The chemical problem at this site is how to cover a largely hydrophobic patch of strands and helices while satisfying the backbone groups and polar side chains around it. The target is the bacterial putative regulatory protein JCM19038_395, and the binder is a helical minibinder of 65 residues.

Target sequence: MSEKLMNIGFGNVVPSDRIISIIQPDSAPTKRLIQQFRERKLVIDATNGRKTRSMILLDSQHIVLSAVQPETISQRLTED

Starting binder: DDSEEIVAVGIILQAALESDDTEDELEQKVEQWLARNTGDDPKVYNKILRNAKKTLRIFRKILSS

All structures and binding outcomes here are computed rather than measured. Residues belong to the binder unless marked as the target's.

At the start, helix 1 lays I6 against target I22 and S74, and V7 against target P70 and E71. Helix 3 sets F59 among target I23, L33, F37, M55 and L57, while T55 hydrogen-bonds to target S21. Each trial edits the current lead, initially this design.

In trial 1, E18T with K54V is predicted to reduce affinity. E18 lies against target S27 and P29, and K54 against target I20, whereas the shorter replacements only graze target P29 and I20. Lost reach at either position could be responsible.

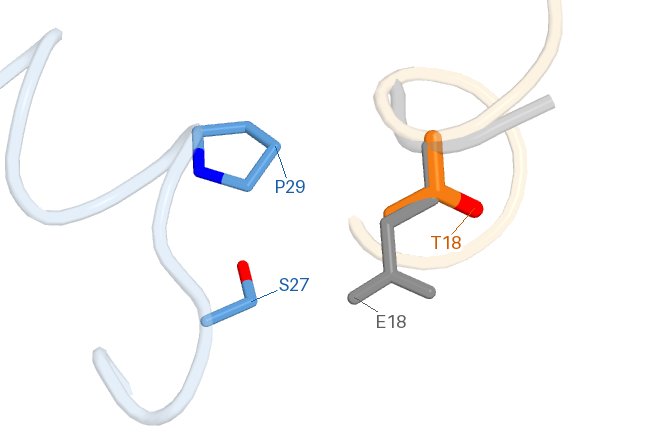
E18T near target S27 and P29, with the old side chain gray, the new one orange and target residues blue. Only one of the repeated predictions is pictured each time, with dashes for its possible hydrogen bonds; the text follows the consensus of the predictions, so the two can differ.

With L17D and F59I in trial 2, the binder is predicted to hold the target far more loosely. The model finds no reliable placement for it, so there are no new contacts to read. Removing the aromatic ring from the hydrophobic patch and putting a carboxylate near target L33 are both plausible causes.

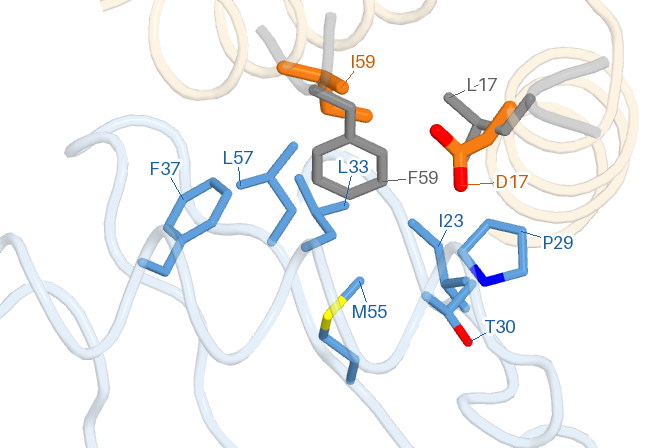
F59I and L17D with target I23, P29, T30, L33, F37, M55 and L57.

Trial 3, I6L with K54R, is a keeper, with better predicted binding, and becomes the current lead. Position 6 gives up target S74, keeps target I22 and adds target I19 and I20, along with a backbone-to-backbone hydrogen bond to target I22. V9 also gains target S21. R54 touches target I20 as lysine did, so I suspect the reseating of helix 1 matters more, though neither edit is isolated.

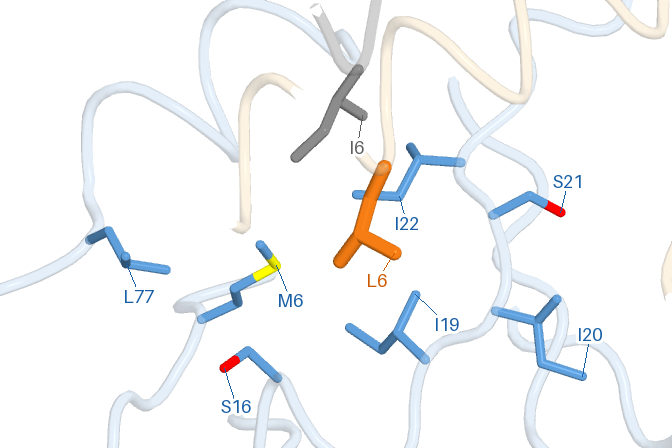
I6L among target I19, I20, S21 and I22.

Carrying L6Y and L63M in trial 4, the binder forms a weaker modelled interaction than the current lead. Tyrosine leaves the leucine's site for target L77 and T78, perhaps because the ring is too bulky to fit there. M63 keeps target L33 but loses target R32.

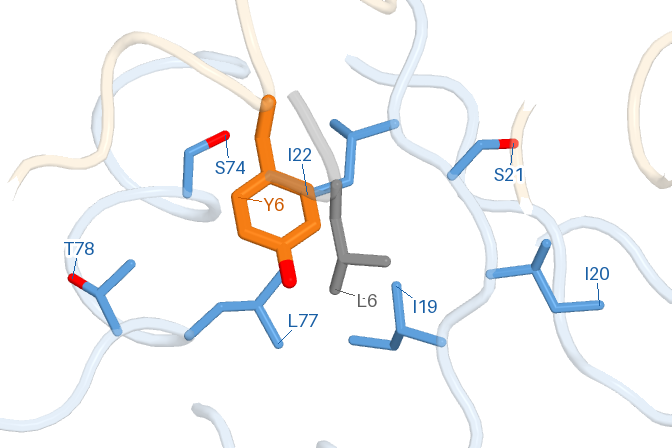
L6Y with target I19, I20, I22, L77 and T78.

In trial 5, F59V with L63T lowers predicted affinity. Valine reaches only target L33 in the patch that phenylalanine spans, and T63 trades target R32 and L33 for target Q36. Both edits probably leave hydrophobic surface poorly covered.

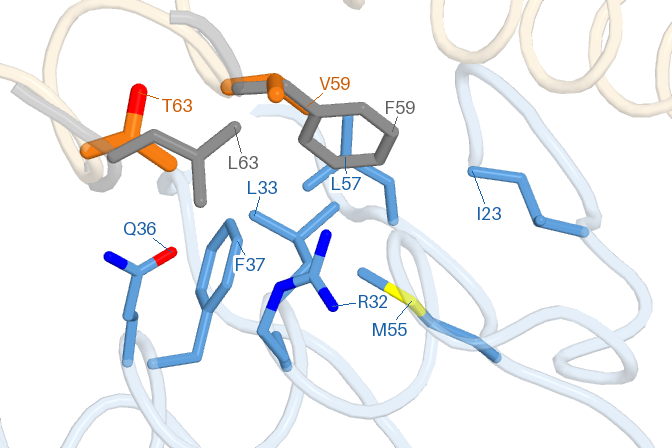
F59V and L63T with target I23, R32, L33, Q36, F37, M55 and L57.

Once F59M and S65Y are introduced in trial 6, predicted binding is far looser. Methionine retains target I23 and L33 but misses target F37, M55 and L57, suggesting that a flexible chain cannot replace the broad ring. Position 65 merely shifts a glancing contact from target R40 to Q36, while L6 and Q14 lose hydrogen bonds to the target backbone.

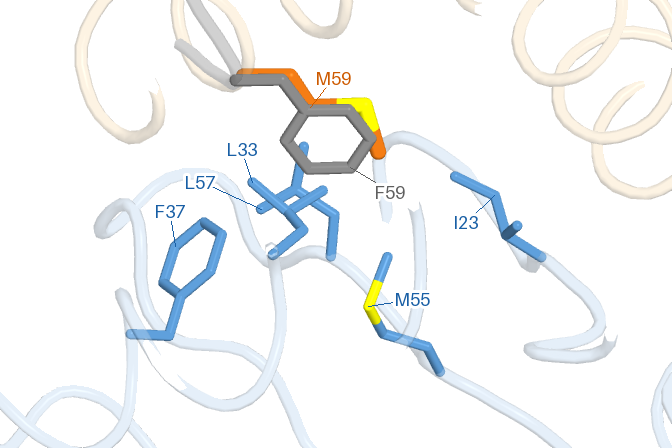
F59M among target I23, L33, F37, M55 and L57.

Trial 7, V7W with N51E, is one to drop, with far worse predicted binding. Tryptophan keeps target P70 but exchanges target I22 for E71, and neighbouring L6 loses target I20 and I22. The large indole may lever helix 1 out of place, although E51, still against target I20, also brings charge to a hydrophobic spot.

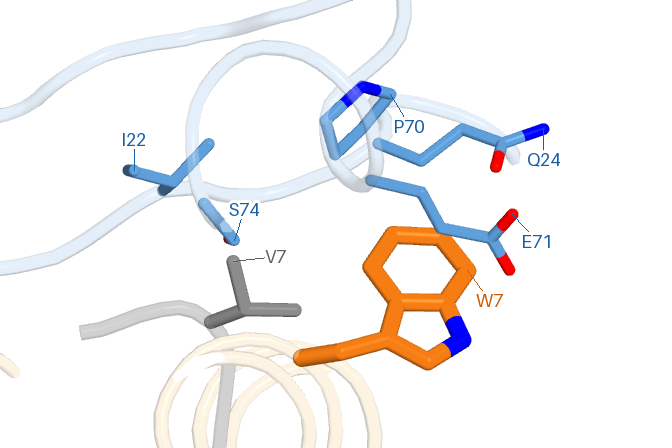
V7W near target I22, Q24, P70, E71 and S74.

With V7A and N51V in trial 8, the computed interaction is weaker than the current lead's. Alanine loses target I22 and P70 and only brushes target S74, and L6 loses its backbone hydrogen bond. V51 still touches target I20, so an underfilled position 7 seems the likelier cause.

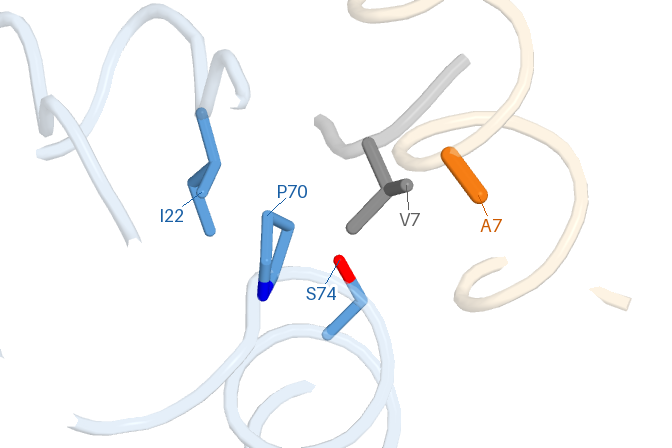
V7A near target I22, P70 and S74.

In trial 9, Q14A with L17F is an affinity-reducing change in the model. Phenylalanine firms up the leucine's faint contact with target P29 and L33, but alanine cannot make the glutamine's hydrogen bonds to target D26 and the backbone of target Q24. The polar loss may outweigh the added packing.

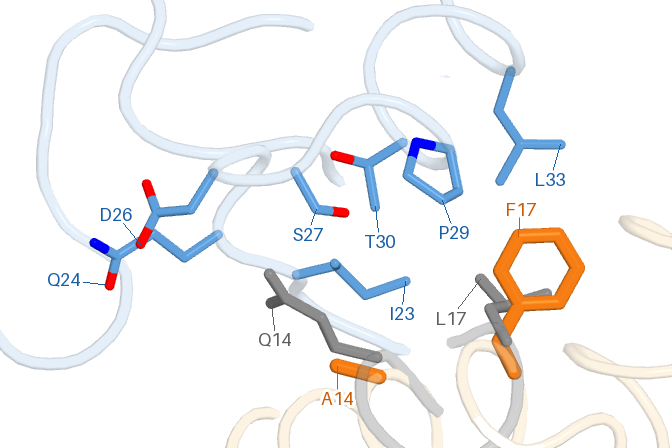
Q14A and L17F with target Q24, D26, S27, P29, T30 and L33.

Given V7Q and E18N in trial 10, the binder is expected to bind more loosely. Glutamine gives up target I22 and P70 to skim target E71 and S74, and the L6 backbone bond goes too. Position 18 stays marginal either way, which points to position 7 preferring a compact hydrophobic side chain.

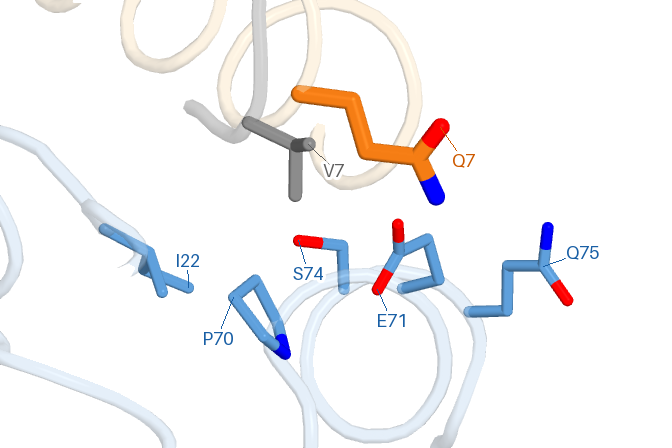
V7Q near target I22, P70, E71, S74 and Q75.

Trial 11, N51Q with L63R, binds worse in the prediction and is dropped. Q51 has only a light touch on target I20, where asparagine sat snugly. R63 keeps target L33 but loses target R32, possibly through charge repulsion. On helix 1, L6 loses its backbone bond and V7 loses target P70.

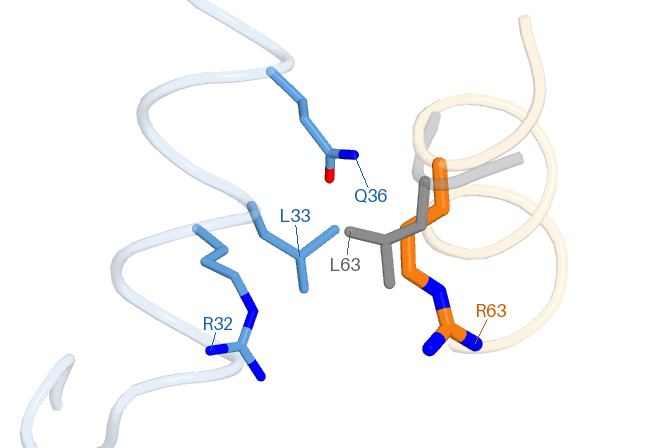
L63R beside target R32, L33 and Q36.

Carrying D1N and R54E in trial 12, the binder roughly matches the current lead in predicted affinity, and the edits are not kept. Position 1 has no lasting target contact in either form. E54 largely withdraws from target I20, suggesting that neither this contact nor the positive charge is essential.

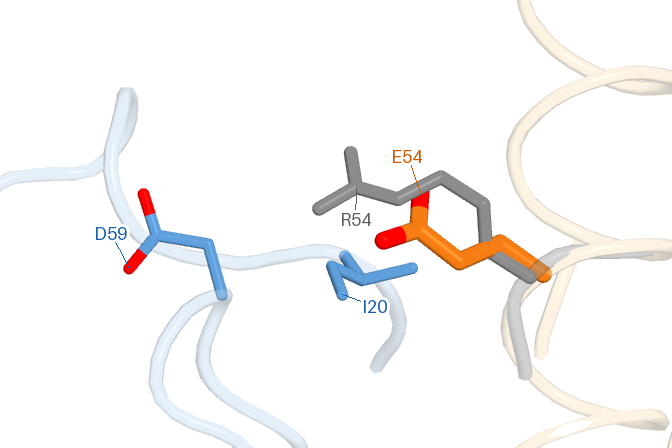
R54E near target I20 and D59.

In trial 13, I62V with L63E enhances predicted affinity, and both edits pass into the current lead. Valine lets go of target L33 but keeps target Q36, F37 and R40, including the hydrogen bond from its own backbone to that arginine. E63 loses target R32 but stays against target L33, which L17 now engages too. A glutamate may suit the neighbourhood of target R32 and R40, but no salt bridge appears, and the contacts do not clearly explain the gain.

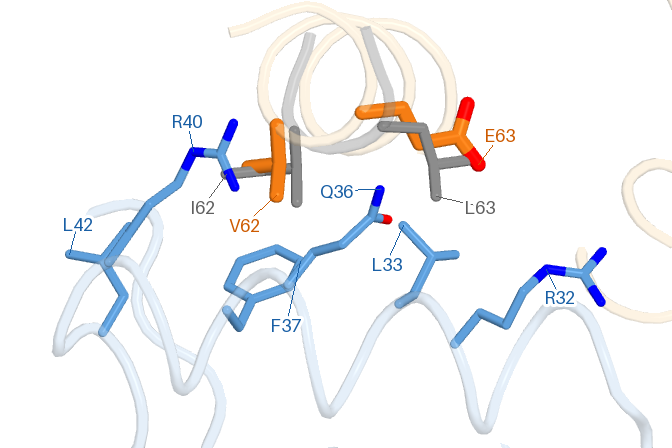
I62V and L63E with target R32, L33, Q36, F37 and R40.

With E5V and D40G in trial 14, the binder is predicted to bind about as before, so the current lead stands. Neither position engages the target before or after, and a new hydrogen bond from N51 to the backbone of target I20 brings no evident benefit.

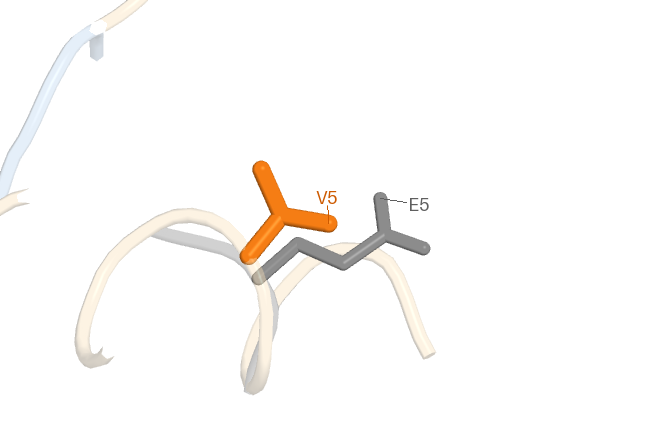
E5V, with no target residue close enough to draw.

Trial 15, D2E with N51R, gives no real gain or loss in predicted binding and is set aside. E2 reaches target L77, where aspartate made no stable contact, and R51 replaces packing against target I20 with hydrogen bonds to the backbone of target I19 and I20. L6 meanwhile loses those same residues and its backbone bond, so the changes may cancel.

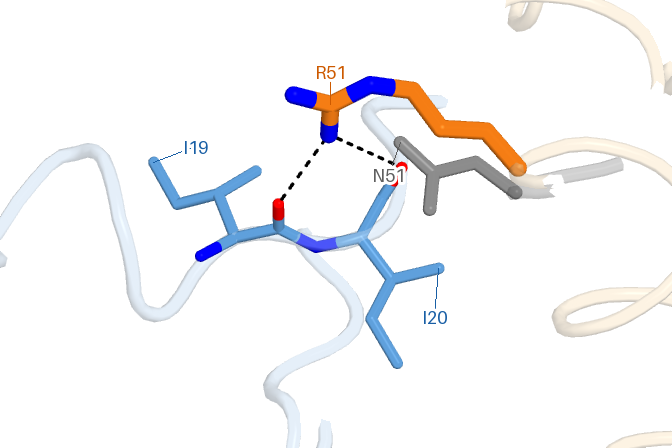
N51R beside target I19 and I20.

Carrying E5V and R50K in trial 16, the binder forms a modelled interaction on a par with the current lead, which stays. Both positions remain off the interface. N51 gains a hydrogen bond to the backbone of target I20 and V7 loses target I22, with little net effect.

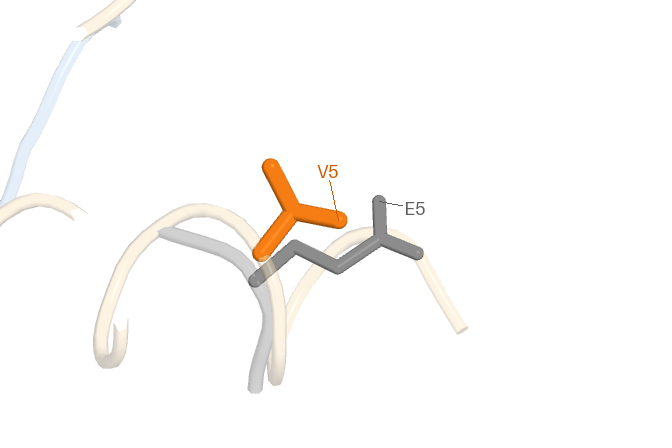
E5V, with no target residue within drawing range.

In trial 17, Q32E with N51R is predicted to be affinity-neutral and is not carried forward. Position 32, on helix 2, stays clear of the target. R51 again bonds to the backbone of target I19 and I20 while L6 loses contacts, here target I20 and I22, so the two may compete for this stretch.

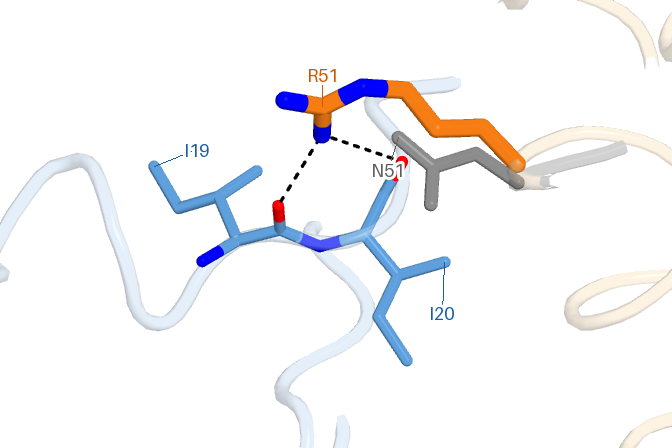
N51R with target I19 and I20.

Once L17I and K61N are made in trial 18, predicted binding loosens. Position 17 extends from target L33 onto target P29 and T30, and position 61 moves its faint contact from target Q61 to R40. However, L6 loses target I20 and its backbone bond, and V7 loses target I22. Extra contact at one end of helix 1 may unseat the other.

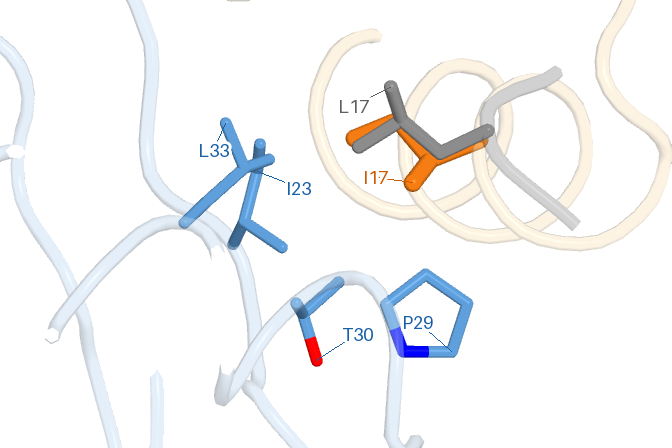
L17I near target I23, P29, T30 and L33.

Trial 19, G10S with K61E, is dropped for worse predicted binding. Glycine lies lightly over target S21, I22 and I23. Serine hydrogen-bonds to the backbone of target I22, but L6 loses its own bond there and its hold on target I19 and I20, suggesting little room for a side chain. E61 grazes target Q61 as lysine did, though its reversed charge could also contribute.

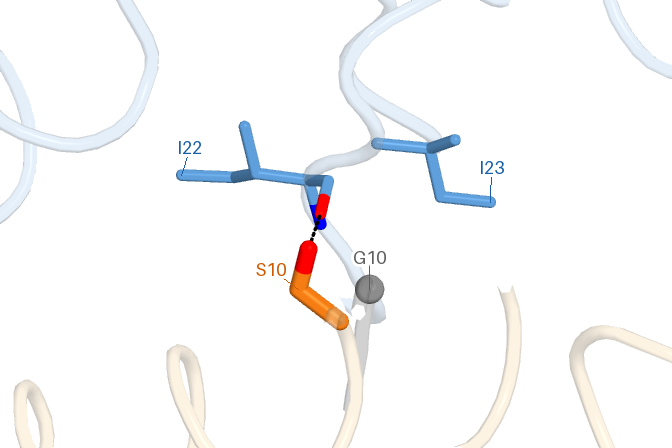
G10S beside target I22 and I23.

The best design is the one from trial 13, carrying I6L, K54R, I62V and L63E. It is predicted to bind far better than the start, with a confidently modelled interface.

Final binder: DDSEELVAVGIILQAALESDDTEDELEQKVEQWLARNTGDDPKVYNKILRNAKRTLRIFRKVESS

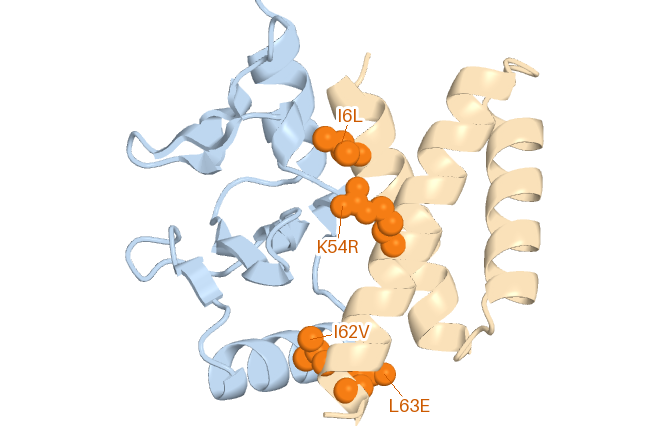
The final complex, with the target pale blue, the binder pale orange and side chains that differ from the start as orange spheres.

The predictions favor a binder with hydrophobic anchors on both contacting helices. On helix 3, that means phenylalanine at 59, spanning target I23, L33, F37, M55 and L57. On helix 1, it means leucine at 6 against target I19, I20 and I22, valine at 7 against target I22 and P70, and probably glycine at 10 to allow a close approach. Q14 and T55 supply hydrogen bonds around these anchors, and valine at 62 with glutamate at 63 is favored as a pair beside the target's arginine-bearing helix. Position 54 appears tolerant of charge, and edits away from the interface offer little.

Because the edits come in pairs, these single-position preferences are inferences. With that caveat, the predictions argue against non-aromatic replacements at 59, a bulky ring at 6, a tiny, polar or oversized residue at 7, and new contacts that come at the cost of unseating L6.